Researcher: The target is the DUF2325 domain-containing protein from Porcincola intestinalis: MSIVIIGGNECMERDYLNLCKEHGCNAKVFCKYKSCMKDRIGNPDLMILFTHTVSHKMIKVALDSAGTGTQIVRTHTSSKTSLRSILRTYAQT

The starting nanobody, numbered sequentially along its chain, is: QVQLQESGGGSVQAGGSLRLSCVASGSILRILMMDWYRQAPGKQRELVAGITINGNTEYGDFVKGRFTISRDNAKNTVYLQMDSLKPEDTAVYYCAADIKIRPGKTNLYWGHGTQVTVSS

The two are predicted to dock like this:
């Protein structure tokens, strides 16, 4: 399962990646907007939006990249506990 | 052009219920997220609830289980069921949606709002 994470705390990027790996998932993390973001998002199986920490510019770019098969999940909290809960719910193992 | 139209607002006594609806119309390829916001006089606009195209939901902290967001993708409609209403829920409620109108073009759209008034 491929995952894209939009937002979150930049200093937690490794934690996000490690949690996804623990669930057998490959993740890309974009904690802040970068101009190359739209080319790097690809077509993930799961897109996670940490809505408290993102600009609408980031959200717009991410949503525009989402394919018909992409599950889109939103939450305002960007903790490890929040991500673990999302992975248990939406990641297939 | 895309338009959002809210309905279902009105006046109700405390403890009562209301159901808001918002219909999206126009040139729509996909509606990726739909939200309800509210704004009371003198306060900042705040998220009430949001729902993704997959049915994942997010609620404002003040909701505390009293409101339920849902959507009907076939009708391009989002609903907000508001139960156990309190006077502090009095506000203009706005529908918002992130809508893809063609490949490579996704925008945020807003409705004009519907008044909800809760009297004690």
């Amino acid at each position: 399962m491929s995952i894209v994470i939009i937002g979150g705390n930049e200093c937690m990027e490794r934690d996000y990646l490690n949690l996804c790996k623990e669930h057998g998932c490959n993740a890309k993390v974009f904690c802040k907007y970068k101009s190359c973001m739209k080319d790097r998002i690809g077509n993930p199986d799961l897109m996670i939006l940490f809505t408290h920490t993102v600009s609408h510019k980031m959200i717009k770019v991410a949503l525009d990249s989402a394919g018909t098969g992409t599950q889109i999940v939103r939450t305002h909290t960007s903790s490890k506990t929040s991500l673990r809960s999302i992975l248990r719910t939406y990641a297939q193992t | 052009q895309v338009q959002l139209q809210e309905s279902g607002g009105g006046s109700v006594q405390a403890g009562g219920s209301l159901r808001l609806s918002c219909v999206a119309s126009g040139s729509i390829l996909r509606i990726l997220m739909m939200d309800w916001y509210r704004q009371a006089p003198g306060k900042q606009r705040e998220l009430v609830a949001g729902i993704t195209i997959n049915g994942n939901t997010e609620y404002g902290d003040f909701v505390k289980g009293r409101f339920t967001i849902s959507r009907d993708n076939a009708k391009n409609t989002v609903y907000l069921q508001m139960d156990s209403l309190k006077p502090e829920d009095t506000a203009v409620y706005y529908c918002a949606a992130d809508i893809k109108i063609r490949p490579g073009k996704t925008n945020l759209y807003w409705g004009h709002g519907t008044q909800v008034t809760v009297s004690s």

Modeller: All structures and changes in binding here are computed predictions, unconfirmed by measurement.

Researcher: Suppose the nanobody carries N56R. Does it become a poorer binder?

Modeller: Yes, it is predicted to. In CDR2, N56 rests against target V73 and hydrogen-bonds to the backbone of target R74. Arginine may be too long to keep that bond, though the variant cannot be placed reliably.

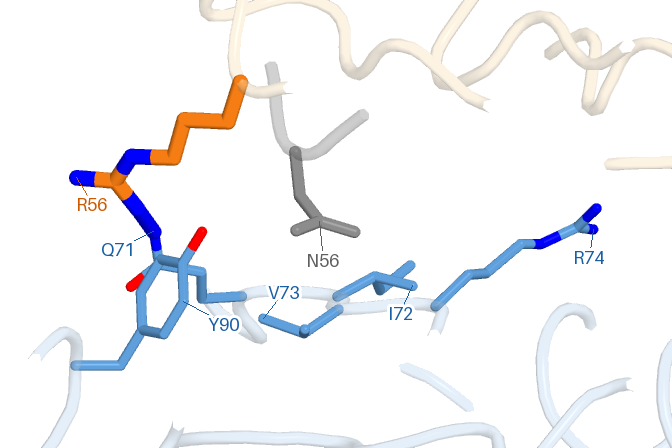
N56R near target V73, R74 and Y90, with the old side chain gray, the new one orange and target residues blue. These views use one predicted model apiece and draw its polar contacts as dashes; the text follows the consensus of the predictions, so the two can differ.

Researcher: With N56D and E58G, is binding tightened or loosened?

Modeller: Loosened, by the look of the prediction. The new pose is uncertain, but glycine cannot supply E58's salt bridge to target R74 or its hydrogen bonds to target T51 and the H76 backbone. N56D could also contribute.

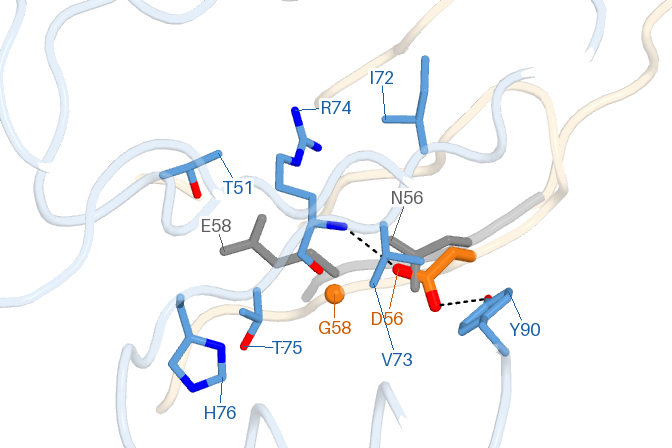
N56D and E58G beside target T51 and V73 through H76.

Researcher: Would it bind better or worse after D35K and E58H?

Modeller: Worse, as modelled, with no dependable pose. Binder D35, in CDR1, and E58 both form salt bridges with target R74. Removing both acids and adding a positive lysine probably makes that arginine unwelcome.

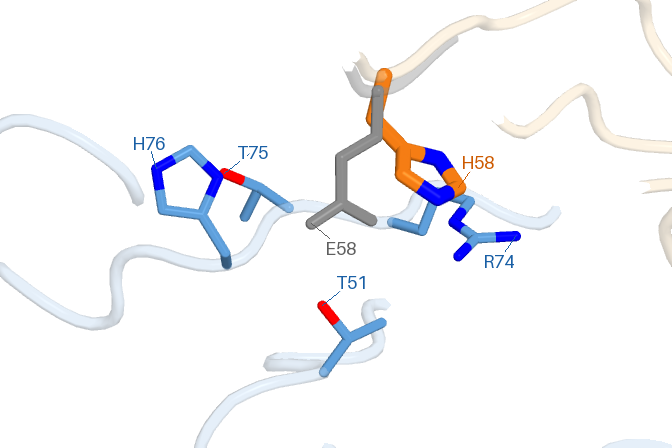
E58H near target R74 and H76, with the variant laid onto the earlier design's pose.

Researcher: Suppose E58D and K105Y are present. Is binding poorer?

Modeller: No, it is predicted to be far better, and this becomes the working design. The shorter D58 gives up the bond to target T51 and the R74 salt bridge, but stays against R74 through H76 and adds a hydrogen bond to H76. In CDR3, Y105 removes a positive charge near target K60, and its backbone bonds to target D64. Binder N107 also gains a bond to K60. Either substitution could drive the gain.

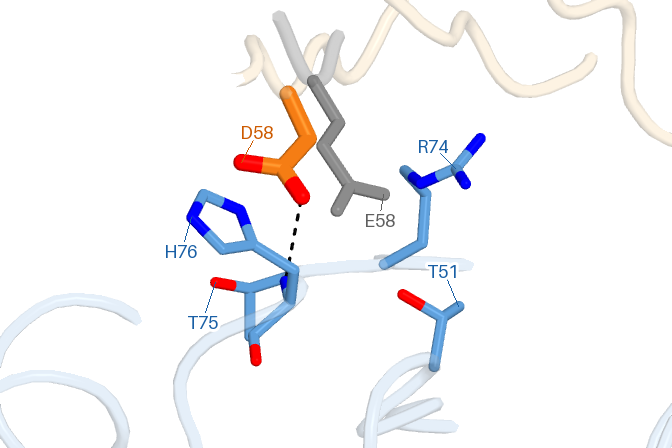
E58D beside target T51, R74, T75 and H76.

Researcher: Do M33R and T52H tighten or loosen the working design's binding?

Modeller: They loosen it greatly in the prediction, leaving the pose unresolved. Binder M33 nestles against target L49, L63 and R74, while binder T52 bonds to the target's I72 backbone. A charge among those leucines or a bulky ring beside that backbone could each disrupt the fit.

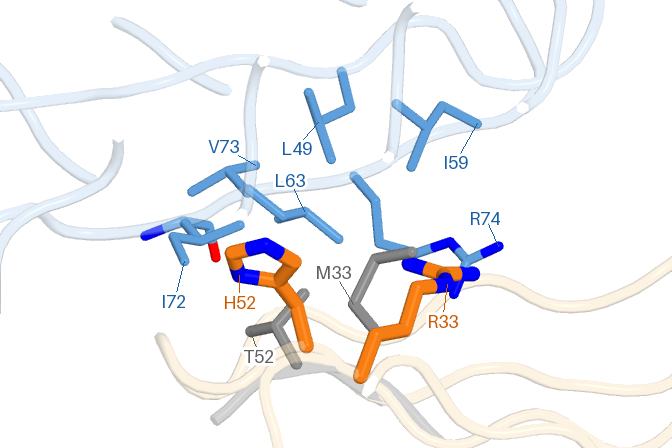
M33R and T52H near target L49, L63 and I72, overlaid on the earlier pose.

Researcher: Is binding better or worse after R30L and G50E?

Modeller: Far worse, as computed, with no reliable placement. Binder R30 bonds to the target's A66 backbone, which a leucine side chain cannot do. Binder G50 only grazes target R74, but there may be no room for glutamate.

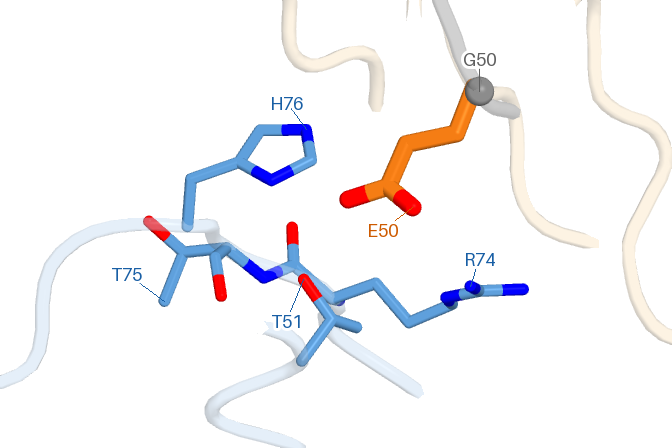
G50E near target T51, R74 and H76.

Researcher: Suppose D58S is present. Does binding suffer?

Modeller: Yes, the predicted loss is large. Binder D58 lies along target R74 through H76, bonding to H76. The serine variant has no trustworthy pose, but the result suggests that a hydroxyl cannot replace the carboxylate beside this arginine and histidine.

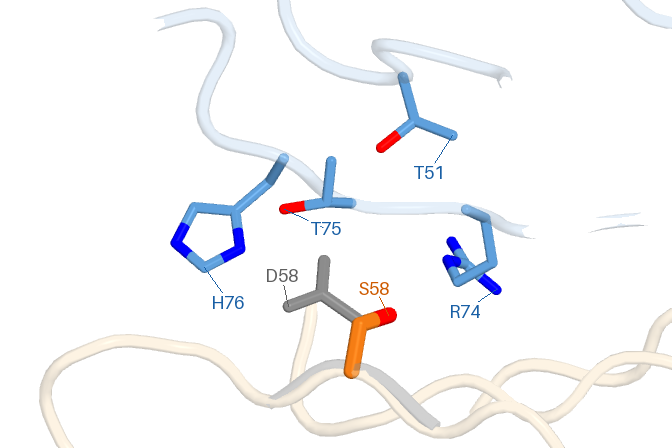
D58S near target R74 through H76, overlaid on the earlier pose.

Researcher: With T52V, is binding tightened or loosened?

Modeller: Sharply loosened, the prediction says. Valine resembles threonine in shape but lacks the hydroxyl that bonds to the target's I72 backbone. That bond therefore looks important, although the new contacts are uncertain.

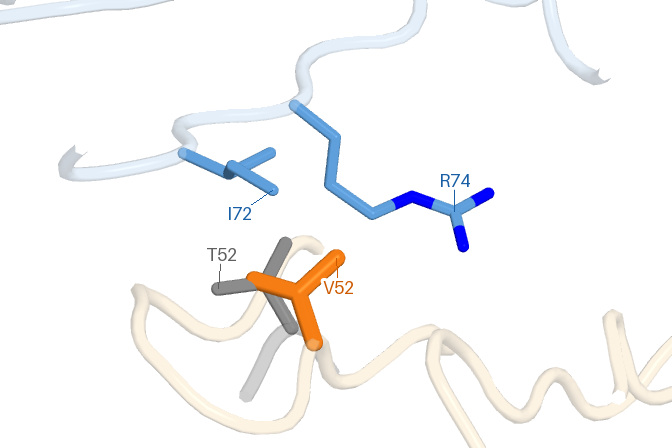
T52V beside target I72 and R74.

Researcher: Would the working design bind better or worse after N56I?

Modeller: Worse, as modelled. Isoleucine keeps contact with target V73 and reaches Y90, but loses the hydrogen bond to the R74 backbone. The added hydrophobic contact apparently fails to repay that loss.

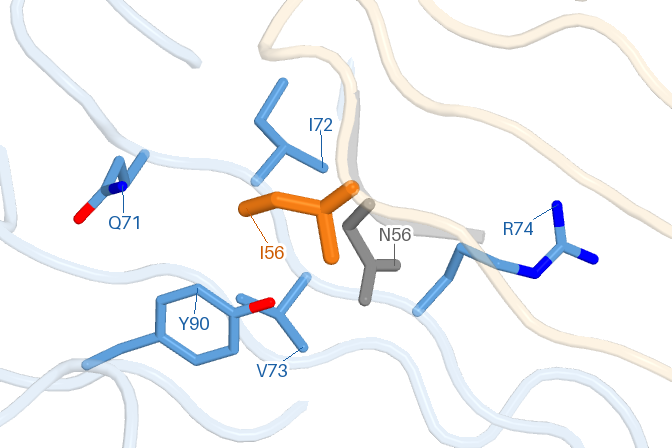
N56I near target V73, R74 and Y90.

Researcher: Suppose N54D and N56R come together. Is the binder poorer?

Modeller: Yes, far poorer by prediction, and its position is unclear. These asparagines bond to the target backbone at I72 and R74. Aspartate lacks the amide's hydrogen-bond donor and arginine is much longer, so both may disturb CDR2's hold on this strand.

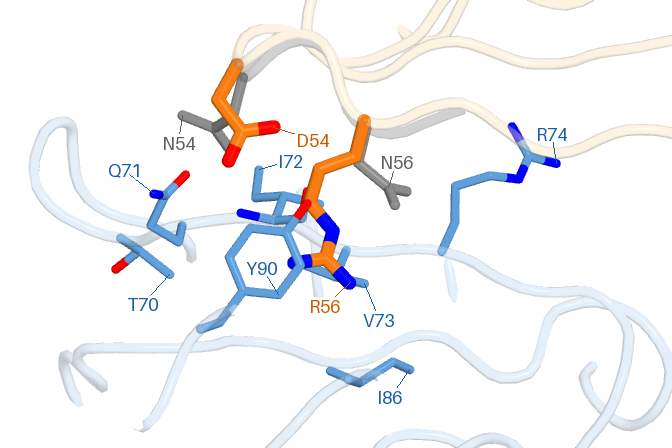
N54D and N56R along target Q71 through R74, overlaid on the earlier pose.

Researcher: With I51Q and Y105R, is binding tighter or looser?

Modeller: Seemingly neither in the prediction, so the working design stays. Binder position 51 hardly meets target R74 either way. R105 restores a positive charge near target K60 and binder N107 loses its bond there, while binder D58 regains its R74 salt bridge. These and other shifts may cancel out.

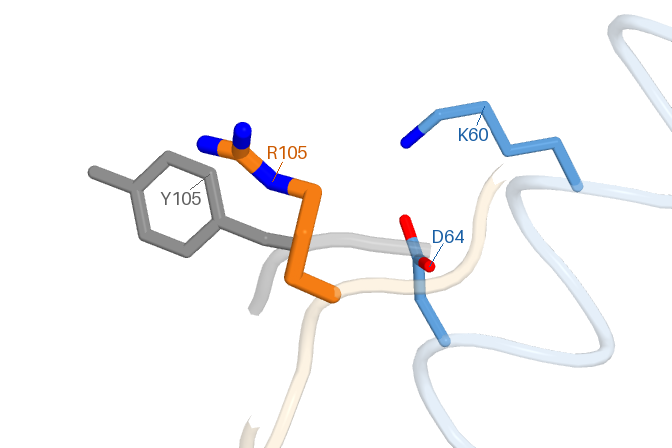
Y105R near target K60 and D64.

Researcher: Better or worse after R30S?

Modeller: Neither, binding is expected to be similar, and R30 stays. Serine loses the bond to the target's A66 backbone and the contact with T68, so these seem dispensable. That casts suspicion on G50E in the earlier pairing with R30L.

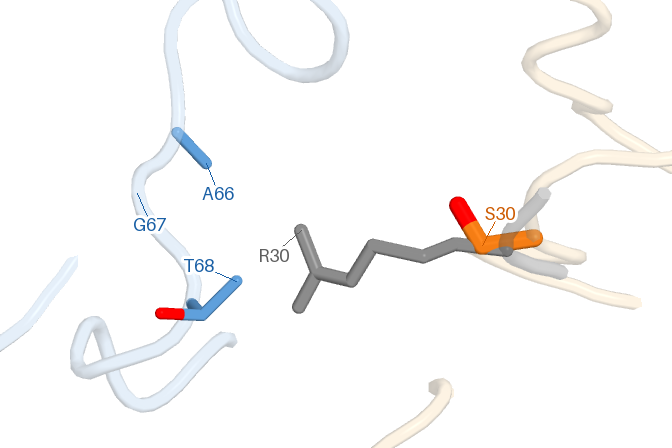
R30S beside target A66, G67 and T68.

Researcher: Suppose G50E and N56W are present. Is binding weaker?

Modeller: Yes, much weaker as computed, without a settled pose. Glutamate may again crowd target R74, while tryptophan probably cannot reproduce binder N56's bond to that residue's backbone. Their effects cannot be separated.

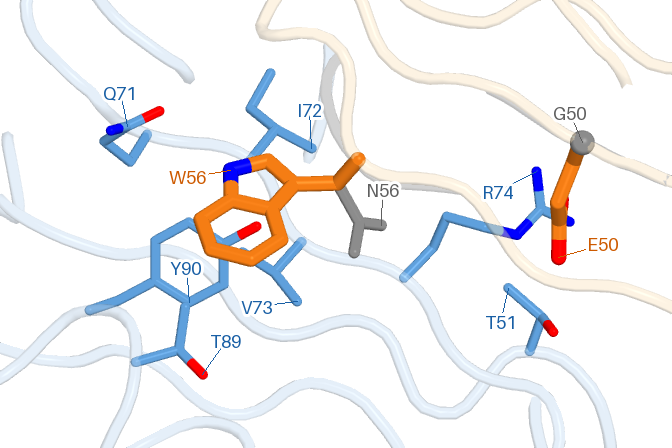
G50E and N56W near target V73, R74 and Y90, overlaid on the earlier pose.

Researcher: Do N54T and T106K tighten or loosen binding?

Modeller: They are predicted to loosen it greatly. Binder T106 touches and hydrogen-bonds to target D64, where lysine may be too long or be repelled by target K60. Branched T54 could also upset the bond to the target's I72 backbone. With the pose uncertain, both are conjectures.

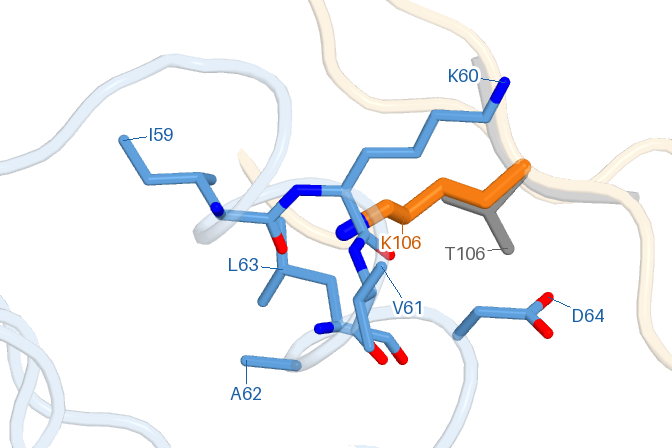
T106K near target K60, L63 and D64, overlaid on the earlier pose.

Researcher: Would the nanobody bind better or worse after L108F?

Modeller: Worse, according to the prediction. Both leucine and phenylalanine lean against target H56, so the contacts do not explain the loss.

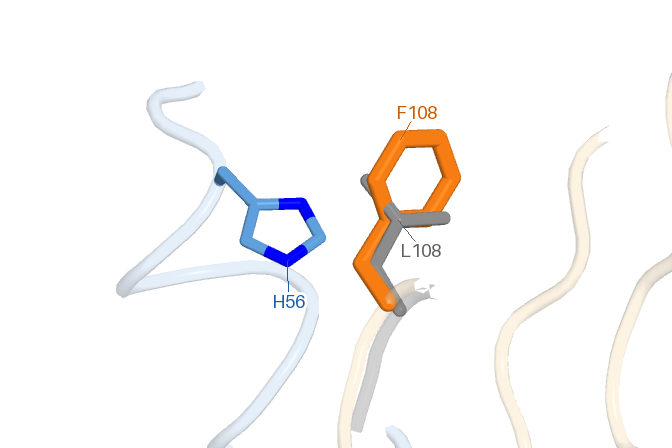
L108F beside target H56.

Researcher: Suppose it carries R30T and D58A. Is it a poorer binder?

Modeller: Yes, far poorer as modelled, with no clear pose. Alanine removes the carboxylate that bonds to target H76. Since serine is tolerated at binder position 30 but not at 58, D58A is the likelier cause.

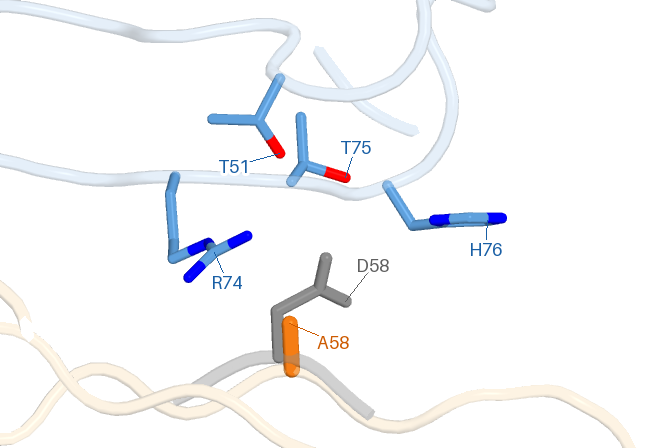
D58A near target R74, T75 and H76.

Researcher: With N54S and K100R, is binding tightened or loosened?

Modeller: Tightened, by the look of the prediction, and both join the working design. S54 keeps the bond to the target's I72 backbone. Where K100 bonds to the target backbone at D64, R100 also reaches L63 and A66, plausibly because its broad guanidinium suits the carbonyls at a helix end. Binder T106 gains contacts with target K60 and L63, while binder R30 and Y105 lose hydrogen bonds. Neither substitution can be credited alone.

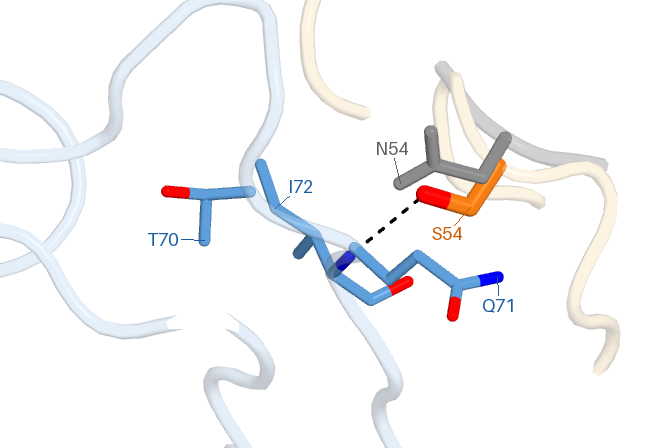
N54S beside target T70, Q71 and I72.

Researcher: Is binding better or worse after D98W?

Modeller: Better, as computed, and it enters the working design. Binder D98 hydrogen-bonds to target H56 and touches L63. Tryptophan gives up that bond but spreads across target H56, I59, K60 and L63, and binder M33 gains contact with target I72. Covering this helix face seems worth more than the polar bond.

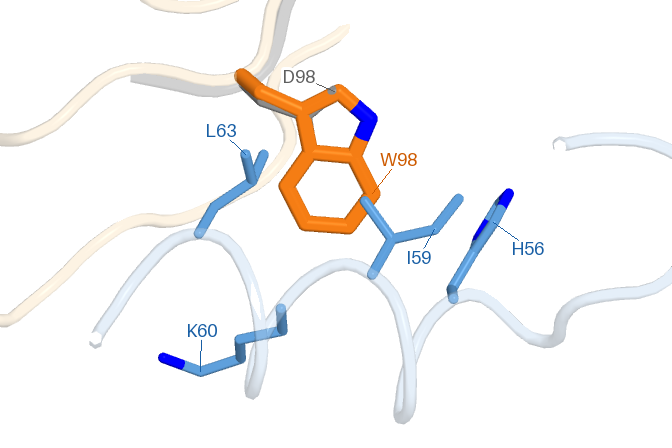
D98W beside target H56, I59, K60 and L63.

Researcher: Suppose D35G and T52N are present. Does binding weaken?

Modeller: Yes, greatly in the prediction, and the pose is doubtful. Glycine removes a salt bridge to target R74, and asparagine may not match threonine's fit and backbone bond at target I72. Either could be responsible.

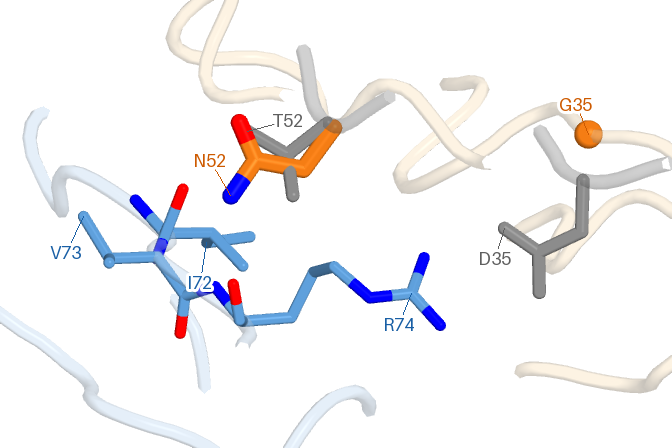
D35G and T52N near target I72 through R74, overlaid on the earlier pose.

Researcher: Which design is best overall?

Modeller: The one carrying N54S, E58D, D98W, K100R and K105Y, predicted to bind far better than the start, with a confidently modelled interface: QVQLQESGGGSVQAGGSLRLSCVASGSILRILMMDWYRQAPGKQRELVAGITISGNTDYGDFVKGRFTISRDNAKNTVYLQMDSLKPEDTAVYYCAAWIRIRPGYTNLYWGHGTQVTVSS

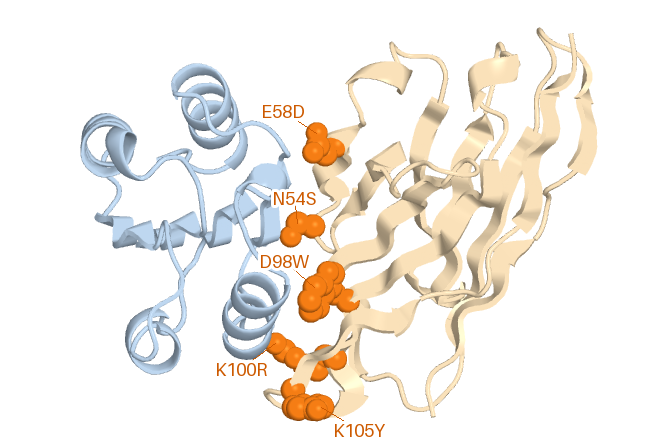
The final complex, with the target pale blue, the binder pale orange and side chains that differ from the start as orange spheres.

Researcher: What does this target want from a binder?

Modeller: The predictions favor compact polar side chains that hydrogen-bond to the backbone of the target's I72 to R74 strand, here binder T52, S54 and N56. They favor acids at binder positions 35 and 58, both salt-bridged to target R74 in the final design, with D58 also bonding to target H76.

Along the target helix, they favor hydrophobic cover from binder L32, M33, W98 and L108, with hydrogen bonds from R100 and the T106 backbone. Binder position 30 appears less demanding.

They argue against removing the acid at 58, the hydroxyl at 52 or the amide at 56, and against phenylalanine at 108. Glutamate at 50, arginine at 33 and loss of the acid at 35 also look unfavorable, though that evidence comes only from paired substitutions.